User: A loop histidine stands out at this site on pre-mRNA-splicing factor 38 from Glomeraceae. How does my nanobody meet it and its surroundings?

Target: MANRTVSDAIAVHGTNPQYLIEKIMRTRIYESLYWKEFCFGLTAETLIDRAIELTSFGGEYGNQKPTEFLCLTLKLLQLQPNKDIVMEFIRNEDYKYLRVLGAFYLRLVGNSLEIYQTLEPLLNDYRKLRKRTSEGDFEIVCVDEFIEELLKEERVCDTILPRMLKRHVLEENGELPLRESVLQGLADEEEKSSDTKDEEQEEEQKEKQEQEGEEEENDLPLR

Starting nanobody: EVQLVESGGGLVQPGGSLRLSCAASGFTISDDALAWFRQAPGKEREGVSGIDLKEGITYYADSVKGRFTISSDNAKNTVYLQMNSLRPEDTAVYYCARLDPYYDGNLNDLLYPYWGKGTLVTVSS

This is the structural model for those sequences.
């Protein structure tokens, strides 16, 4: 149960996607109290309940202890939810750790075009996350900074990320617009939202709402 | 010193077959996992097929399933890739690689610390 892959698992990178995680780390996750108590028997839907309860993210800490974030990542790799469910995680504006968990999962199993198209819009999310350091303490990492790491680094949360096509290759093929153009679109959408609706009221209210949004991220999303 | 030497590449017509070999030295393949990767001109490297010889498991990229077969000859310390029903899009330099022993077999090339120099396969009329 804790160690099994679903019987109809789809190969990712040629094999079982759990194999993206080191053998020893998978063993540590399966042996962890969090896995045994909270990950046993999860479906993709009930995993949401665990993810919205997250108060930090990270890889491993202390003496090779897995974070709850990494445990849920492994559970997602076992479950392999369809893309619509992953997109609901990522598009969730109310629960920042659910969004980040979905983004991390997509970076592990998605193709390059999907990853750029889905994650680059998140670069306008400046909400603060608590990252568990290797010593067991916390540091602040904003959502946009984490997303940049997923797009640019080879190793994140103690996980070696599969290679992506370089963005310019997709630009030259006509599959992606220039990154500056995508970021301009994000700025336009943010400005448009501020101008068109009184629920944010003004730029100061939108700034306050972003702070309140970070405090509200543990609530279920409306959209 | 760990070395991987590929051979068997060449020019072949569409629908044809080739067999690639990867001769290993400096280690014994029977307890390891090896894989084939390929890189076409102007494209990123992609996984093709792998074999975990300790567990006896083979695995394939979707694009080659049913056409390519990976196998080994432990006595010759060699892994093979039989490529059938070749298509122009199979044109690439093919590389043999040895997996980091901390991982189970997969086609993430960043988990492979040892690589051969590659052998060119051209599929063209």
């Amino acid at each position: 149960m804790a160690n099994r892959t679903v019987s109809d698992a789809i190969a990712v990178h040629g094999t079982n996607p759990q194999y993206l995680i080191e053998k020893i780390m998978r063993t540590r996750i399966y042996e962890s109290l969090y896995w045994k108590e909270f990950c046993f028997g999860l479906t993709a839907e009930t995993l949401i309940d665990r993810a919205i309860e997250l108060t930090s993210f990270g890889g491993e800490y202390g003496n090779q202890k897995p974070t709850e974030f990494l445990c849920l990542t492994l559970k997602l790799l076992q479950l392999q939810p369809n893309k619509d469910i992953v997109m609901e995680f990522i598009r969730n504006e109310d629960y920042k750790y659910l969004r980040v968990l979905g983004a991390f999962y997509l970076r592990l199993v998605g193709n390059s075009l999907e990853i750029y198209q889905t994650l680059e819009p998140l670069l306008n999310d400046y909400r603060k996350l608590r990252k568990r350091t290797s010593e067991g303490d916390f540091e602040i990492v904003c959502v946009d900074e984490f997303i940049e790491e997923l797009l640019k680094e080879e190793r994140v949360c103690d996980t070696i990320l599969p290679r992506m096509l370089k963005r310019h290759v997709l630009e030259e093929n006509g599959e992606l617009p220039l990154r500056e153009s995508v970021l301009q679109g994000l700025a336009d959408e943010e400005e448009k939202s501020s101008d068109t609706k009184d629920e944010e009221q003004e730029e100061e209210q939108k700034e306050k709402q972003e702070q309140e949004g970070e405090e509200e991220e543990n609530d279920l999303p409306l959209r | 010193e760990v070395q991987l030497v590929e051979s068997g590449g060449g020019l072949v017509q569409p629908g044809g077959s080739l067999r690639l070999s990867c001769a290993a030295s400096g280690f014994t393949i029977s307890d390891d996992a090896l894989a084939w990767f390929r890189q076409a001109p102007g494209k990123e490297r992609e996984g093709v097929s792998g074999i975990d010889l300790k567990e006896g498991i083979t695995y394939y990229a979707d694009s080659v399933k049913g056409r390519f077969t990976i196998s080994s000859d432990n006595a010759k310390n060699t892994v093979y890739l039989q490529m059938n029903s070749l298509r122009p899009e199979d044109t690439a330099v093919y590389y043999c690689a040895r997996l980091d022993p901390y991982y189970d077999g997969n086609l993430n090339d960043l988990l492979y610390p040892y690589w051969g120099k590659g052998t060119l396969v051209t599929v063209s009329s």

Model: Numbering each chain sequentially, without an antibody scheme, that is the target's H13. The nanobody's CDR3 hydrogen-bonds to its backbone and also reaches two other target stretches, Y19 to R26 and E154 to R163. All structures and outcomes here are computed rather than measured, so they may be mistaken.

User: After mutating the nanobody from Y to L at position 59, does predicted binding go down?

Model: Yes, sharply. Y59, in CDR2, rests against the target's T15, and with leucine there is no reliable placement for the nanobody. The shorter, branched side chain may be a poor substitute for a broad ring.

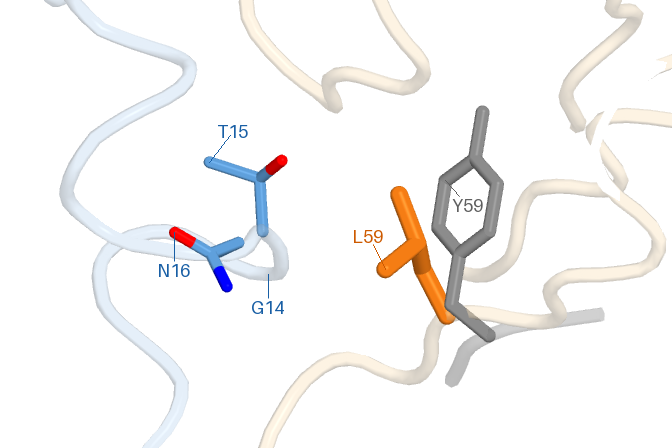
Y to L at position 59 near target G14, T15 and N16, with the old side chain gray, the new one orange and target residues blue. Only one of the repeated predictions is pictured each time, with dashes for its possible hydrogen bonds; the text counts only contacts that most of the models share.

User: Is a variant with Y to D at position 102 and L to F at position 107 better, worse or the same as the start?

Model: Better, by prediction, and it becomes the best design so far. Both CDR3 positions keep their backbone hydrogen bonds, 102 with the target's K23 and 107 with its H13. F107 retains leucine's contact with G14 and also lies against H13. D102 trades the target's I24 for E22, an awkward neighbor of like charge. Elsewhere, the nanobody's N108 gains a hydrogen bond to the backbone of target I160, while its Y103 loses target L20. The new ring could be helping, but neither mutation is tested alone.

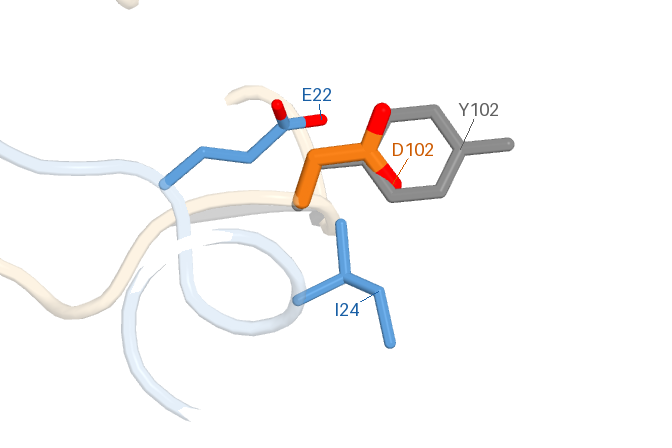
Y to D at position 102, with target E22 and I24.

User: Does N to I at position 106 compromise binding relative to that design?

Model: Yes, it is predicted to compromise it badly. N106 hydrogen-bonds to the backbone of the target's Y19, which isoleucine's side chain cannot do. No dependable binding arrangement emerges on this background, so there are no new contacts to judge, and N106 stays.

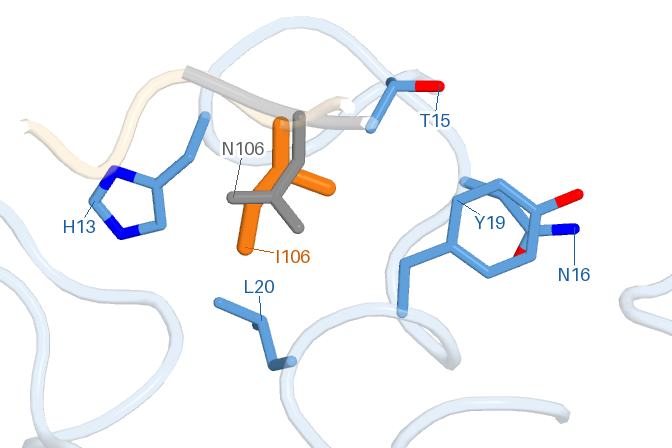
N to I at position 106, with target H13, T15, N16, Y19 and L20.

User: Does binding survive D to A at position 104 together with L to F at position 110?

Model: No, predicted binding weakens greatly. D104 lies against the target's Y19 and K23 and forms a salt bridge with R26, while L110 touches the target's E154, I160 and R163. The variant cannot be placed with confidence. Alanine removes the charge and phenylalanine adds bulk, and either could be responsible.

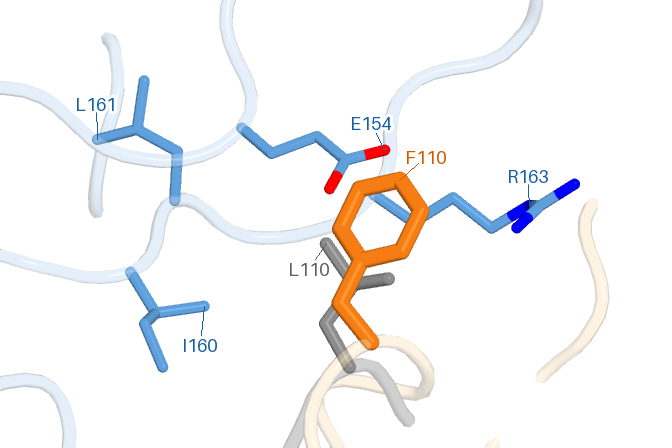
L to F at position 110, with target E154, I160, L161 and R163.

User: So if I introduce N to V at position 108, does binding go down?

Model: No, it is expected to go up, and this is now the best design so far. Valine gives up the hydrogen bond to the backbone of the target's I160, keeps the contact with P162 and adds one with H13. A small nonpolar side chain seems to suit the space between those two rings.

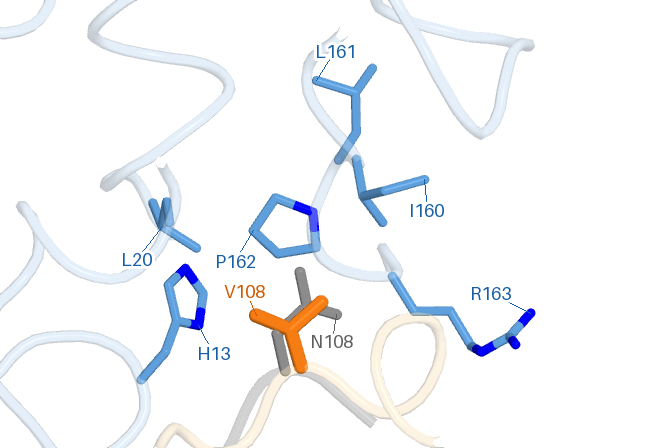
N to V at position 108, with target H13, L20 and I160 through R163.

User: Tag the variant with D to W at position 104 and L to M at position 111: better, worse or tie.

Model: Worse in the prediction, by a wide margin. Tryptophan is bulky and cannot make the salt bridge to the target's R26, while methionine replaces a branched side chain touching the target's I160 with a more flexible one. The complex is too uncertain to read, and the two effects cannot be separated.

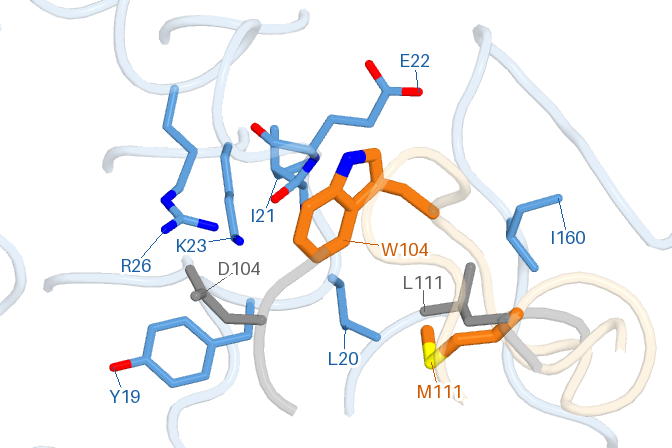
D to W at position 104 and L to M at position 111, laid onto the earlier design's pose, with target Y19 through K23, R26 and I160.

User: After L to D at position 110, is binding to the target going down?

Model: Yes, the predicted drop is large. Aspartate forms a salt bridge with the target's R163 and a hydrogen bond to its backbone, but loses leucine's packing against E154, I160 and R163. Those polar bonds apparently do not repay the lost nonpolar contact and the cost of drawing a charge out of water.

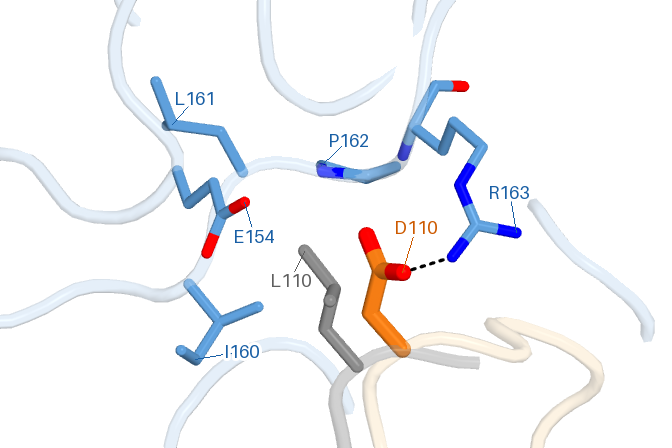
L to D at position 110, with target E154 and I160 through R163.

User: On the best design so far, is N to I at position 106 better, worse or the same?

Model: Better, according to the prediction, and I106 is carried forward. The hydrogen bond to the backbone of the target's Y19 gives way to packing against H13, Y19 and L20, whose rings and nonpolar surface suit isoleucine.

This same mutation fares very poorly beside N108, and the only difference now is V108. Both I106 and V108 touch the target's H13, so they may form a shared nonpolar patch, though that is an inference. A mutation's value can depend on its neighbors.

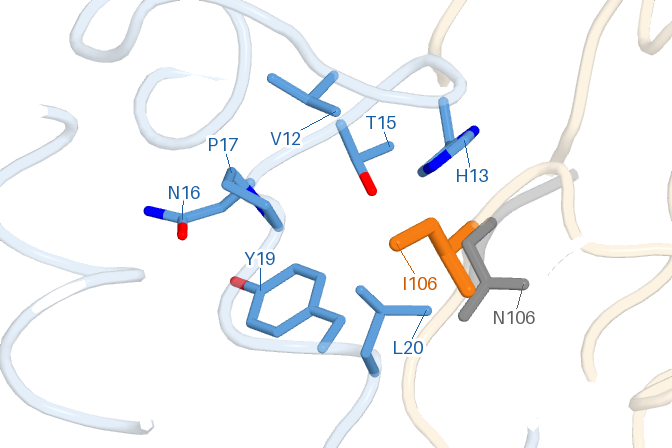
N to I at position 106, with target V12, H13, T15, N16, P17, Y19 and L20.

User: Does F to W at position 107 compromise binding?

Model: Yes, severely, in the model. F107 lies against the target's H13 and G14 while bonding to the H13 backbone. With tryptophan, no trustworthy complex is found. Its larger double ring may not fit so close to the target loop.

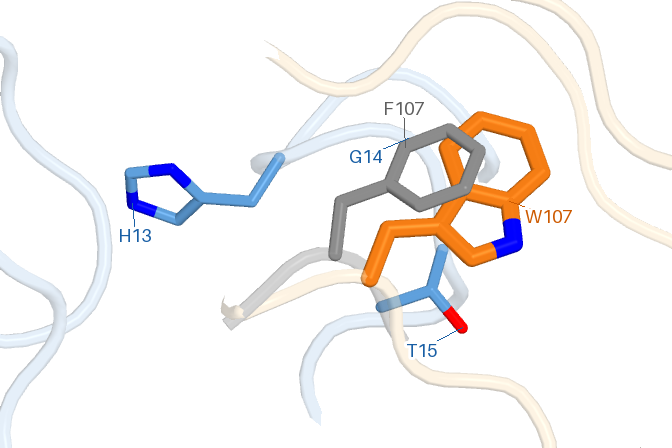
F to W at position 107, with target H13, G14 and T15.

User: Does binding survive T to Y at position 58 plus D to P at position 104 intact?

Model: No, it is computed to be much weaker, and the nanobody's position becomes uncertain. T58, in CDR2, has no consistent contact with the target. Proline removes the salt bridge to the target's R26 and restricts the CDR3 backbone. That makes it the likelier cause, although the tyrosine cannot be cleared.

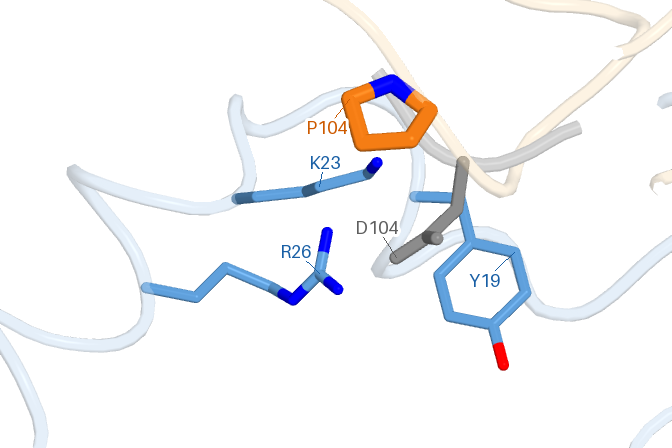
D to P at position 104, laid onto the earlier design's pose, with target Y19, K23 and R26.

User: If I introduce I to V at position 106, does binding go down?

Model: Yes, predicted binding drops, though less drastically than in the other losses. Valine still touches the target's H13 and Y19 but no longer reaches L20. Isoleucine's extra carbon appears to supply useful reach, so I106 stays.

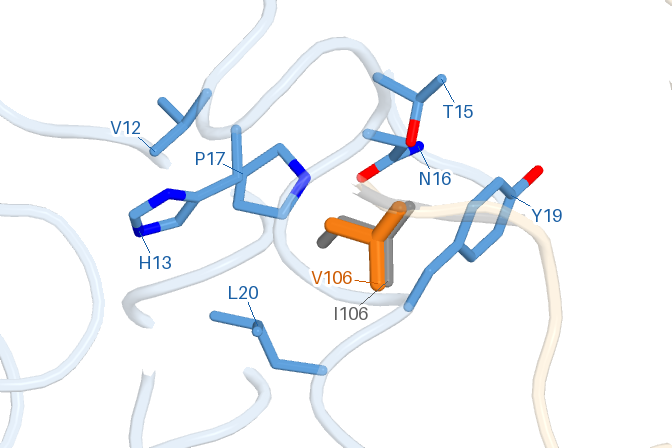
I to V at position 106, with target V12, H13, T15, N16, P17, Y19 and L20.

User: How would you tag F to I at position 107: better, worse or tie?

Model: Much worse, as predicted binding goes. Isoleucine keeps the backbone hydrogen bond and the contacts with the target's H13 and G14, but the nanobody shifts. Its G105 loses a backbone hydrogen bond to target T15, and its L110 loses target R163. The flat ring may help seat the whole loop in a way that a branched side chain does not.

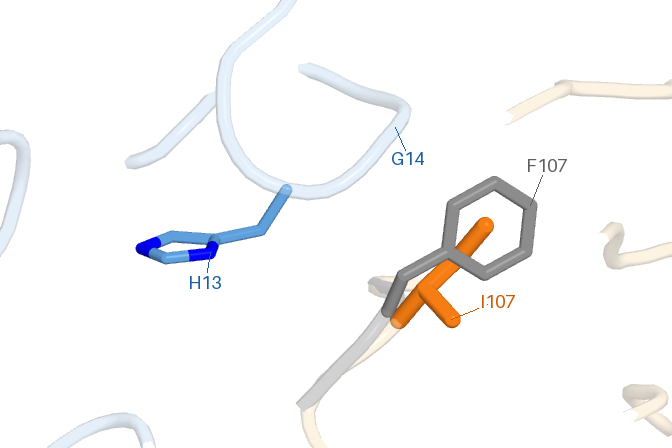
F to I at position 107, with target H13 and G14.

User: After I to L at position 106 and F to Y at position 107, does binding go down?

Model: Yes, it is predicted to fall steeply, with no credible arrangement of the complex. Leucine moves the branch point of the side chain facing the target's H13, Y19 and L20, and tyrosine adds a hydroxyl to the ring beside H13 and G14. The fit may be tight here, but either mutation could be the cause.

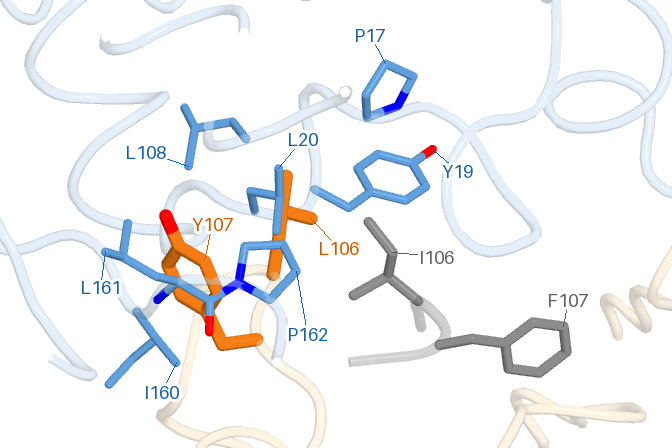
I to L at position 106 and F to Y at position 107, laid onto the earlier design's pose, with target P17, Y19, L20, L108 and I160 through P162.

User: Is D to K at position 104 better, worse or the same as the best design so far?

Model: Far worse by prediction, and the binding geometry is unresolved. Lysine puts a positive charge where aspartate pairs with the target's R26 and lies beside K23, so repulsion is plausible. This mutation stands alone, and every variant lacking D104 fares badly, which suggests that the acid matters.

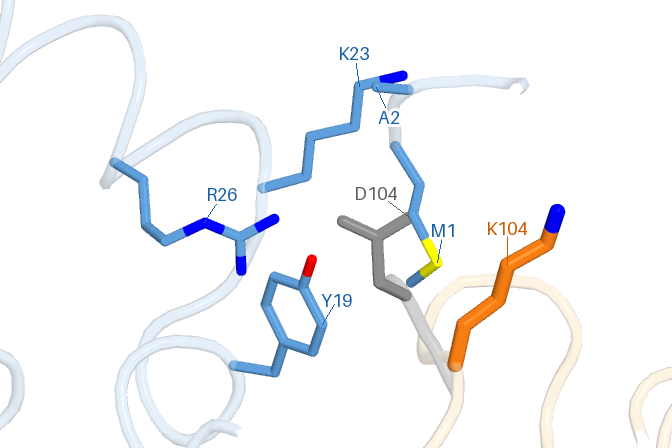
D to K at position 104, with target M1, A2, Y19, K23 and R26.

User: Which design is best overall?

Model: The one carrying D102, I106, F107 and V108. It is predicted to bind far better than the start, with a confidently modelled interface.

Final nanobody: EVQLVESGGGLVQPGGSLRLSCAASGFTISDDALAWFRQAPGKEREGVSGIDLKEGITYYADSVKGRFTISSDNAKNTVYLQMNSLRPEDTAVYYCARLDPDYDGIFVDLLYPYWGKGTLVTVSS

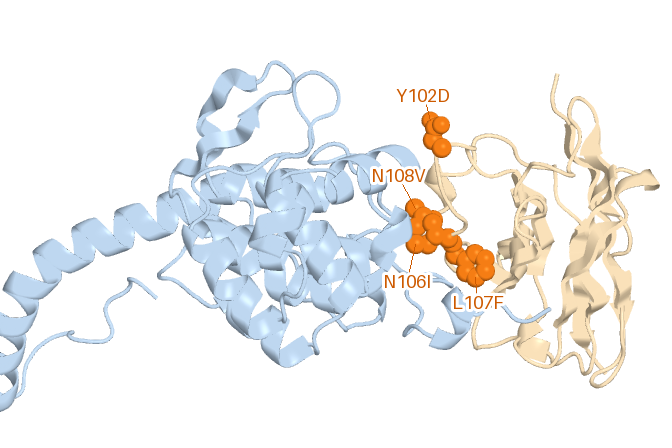
The whole final complex, with the target pale blue, the nanobody pale orange and side chains that differ from the start as orange spheres.

User: What does this target want from a binder?

Model: The predictions favor a nonpolar CDR3 cluster around the target's H13: isoleucine at 106 reaching Y19 and L20, phenylalanine at 107 against G14, and valine at 108 touching P162. I106 pays off only with V108 present. They also favor keeping the nanobody's D104 opposite target R26, its L110 against target I160 and its Y59 against target T15. The nanobody's D109 salt bridge to target R163 and backbone bonds to target H13, T15 and K23 persist in the final design, while the separate value of D102 is unknown.

The predictions argue against a positive charge at 104, an acid at 110, leucine at 59, shortening I106 to valine, and replacing F107 with tryptophan or isoleucine.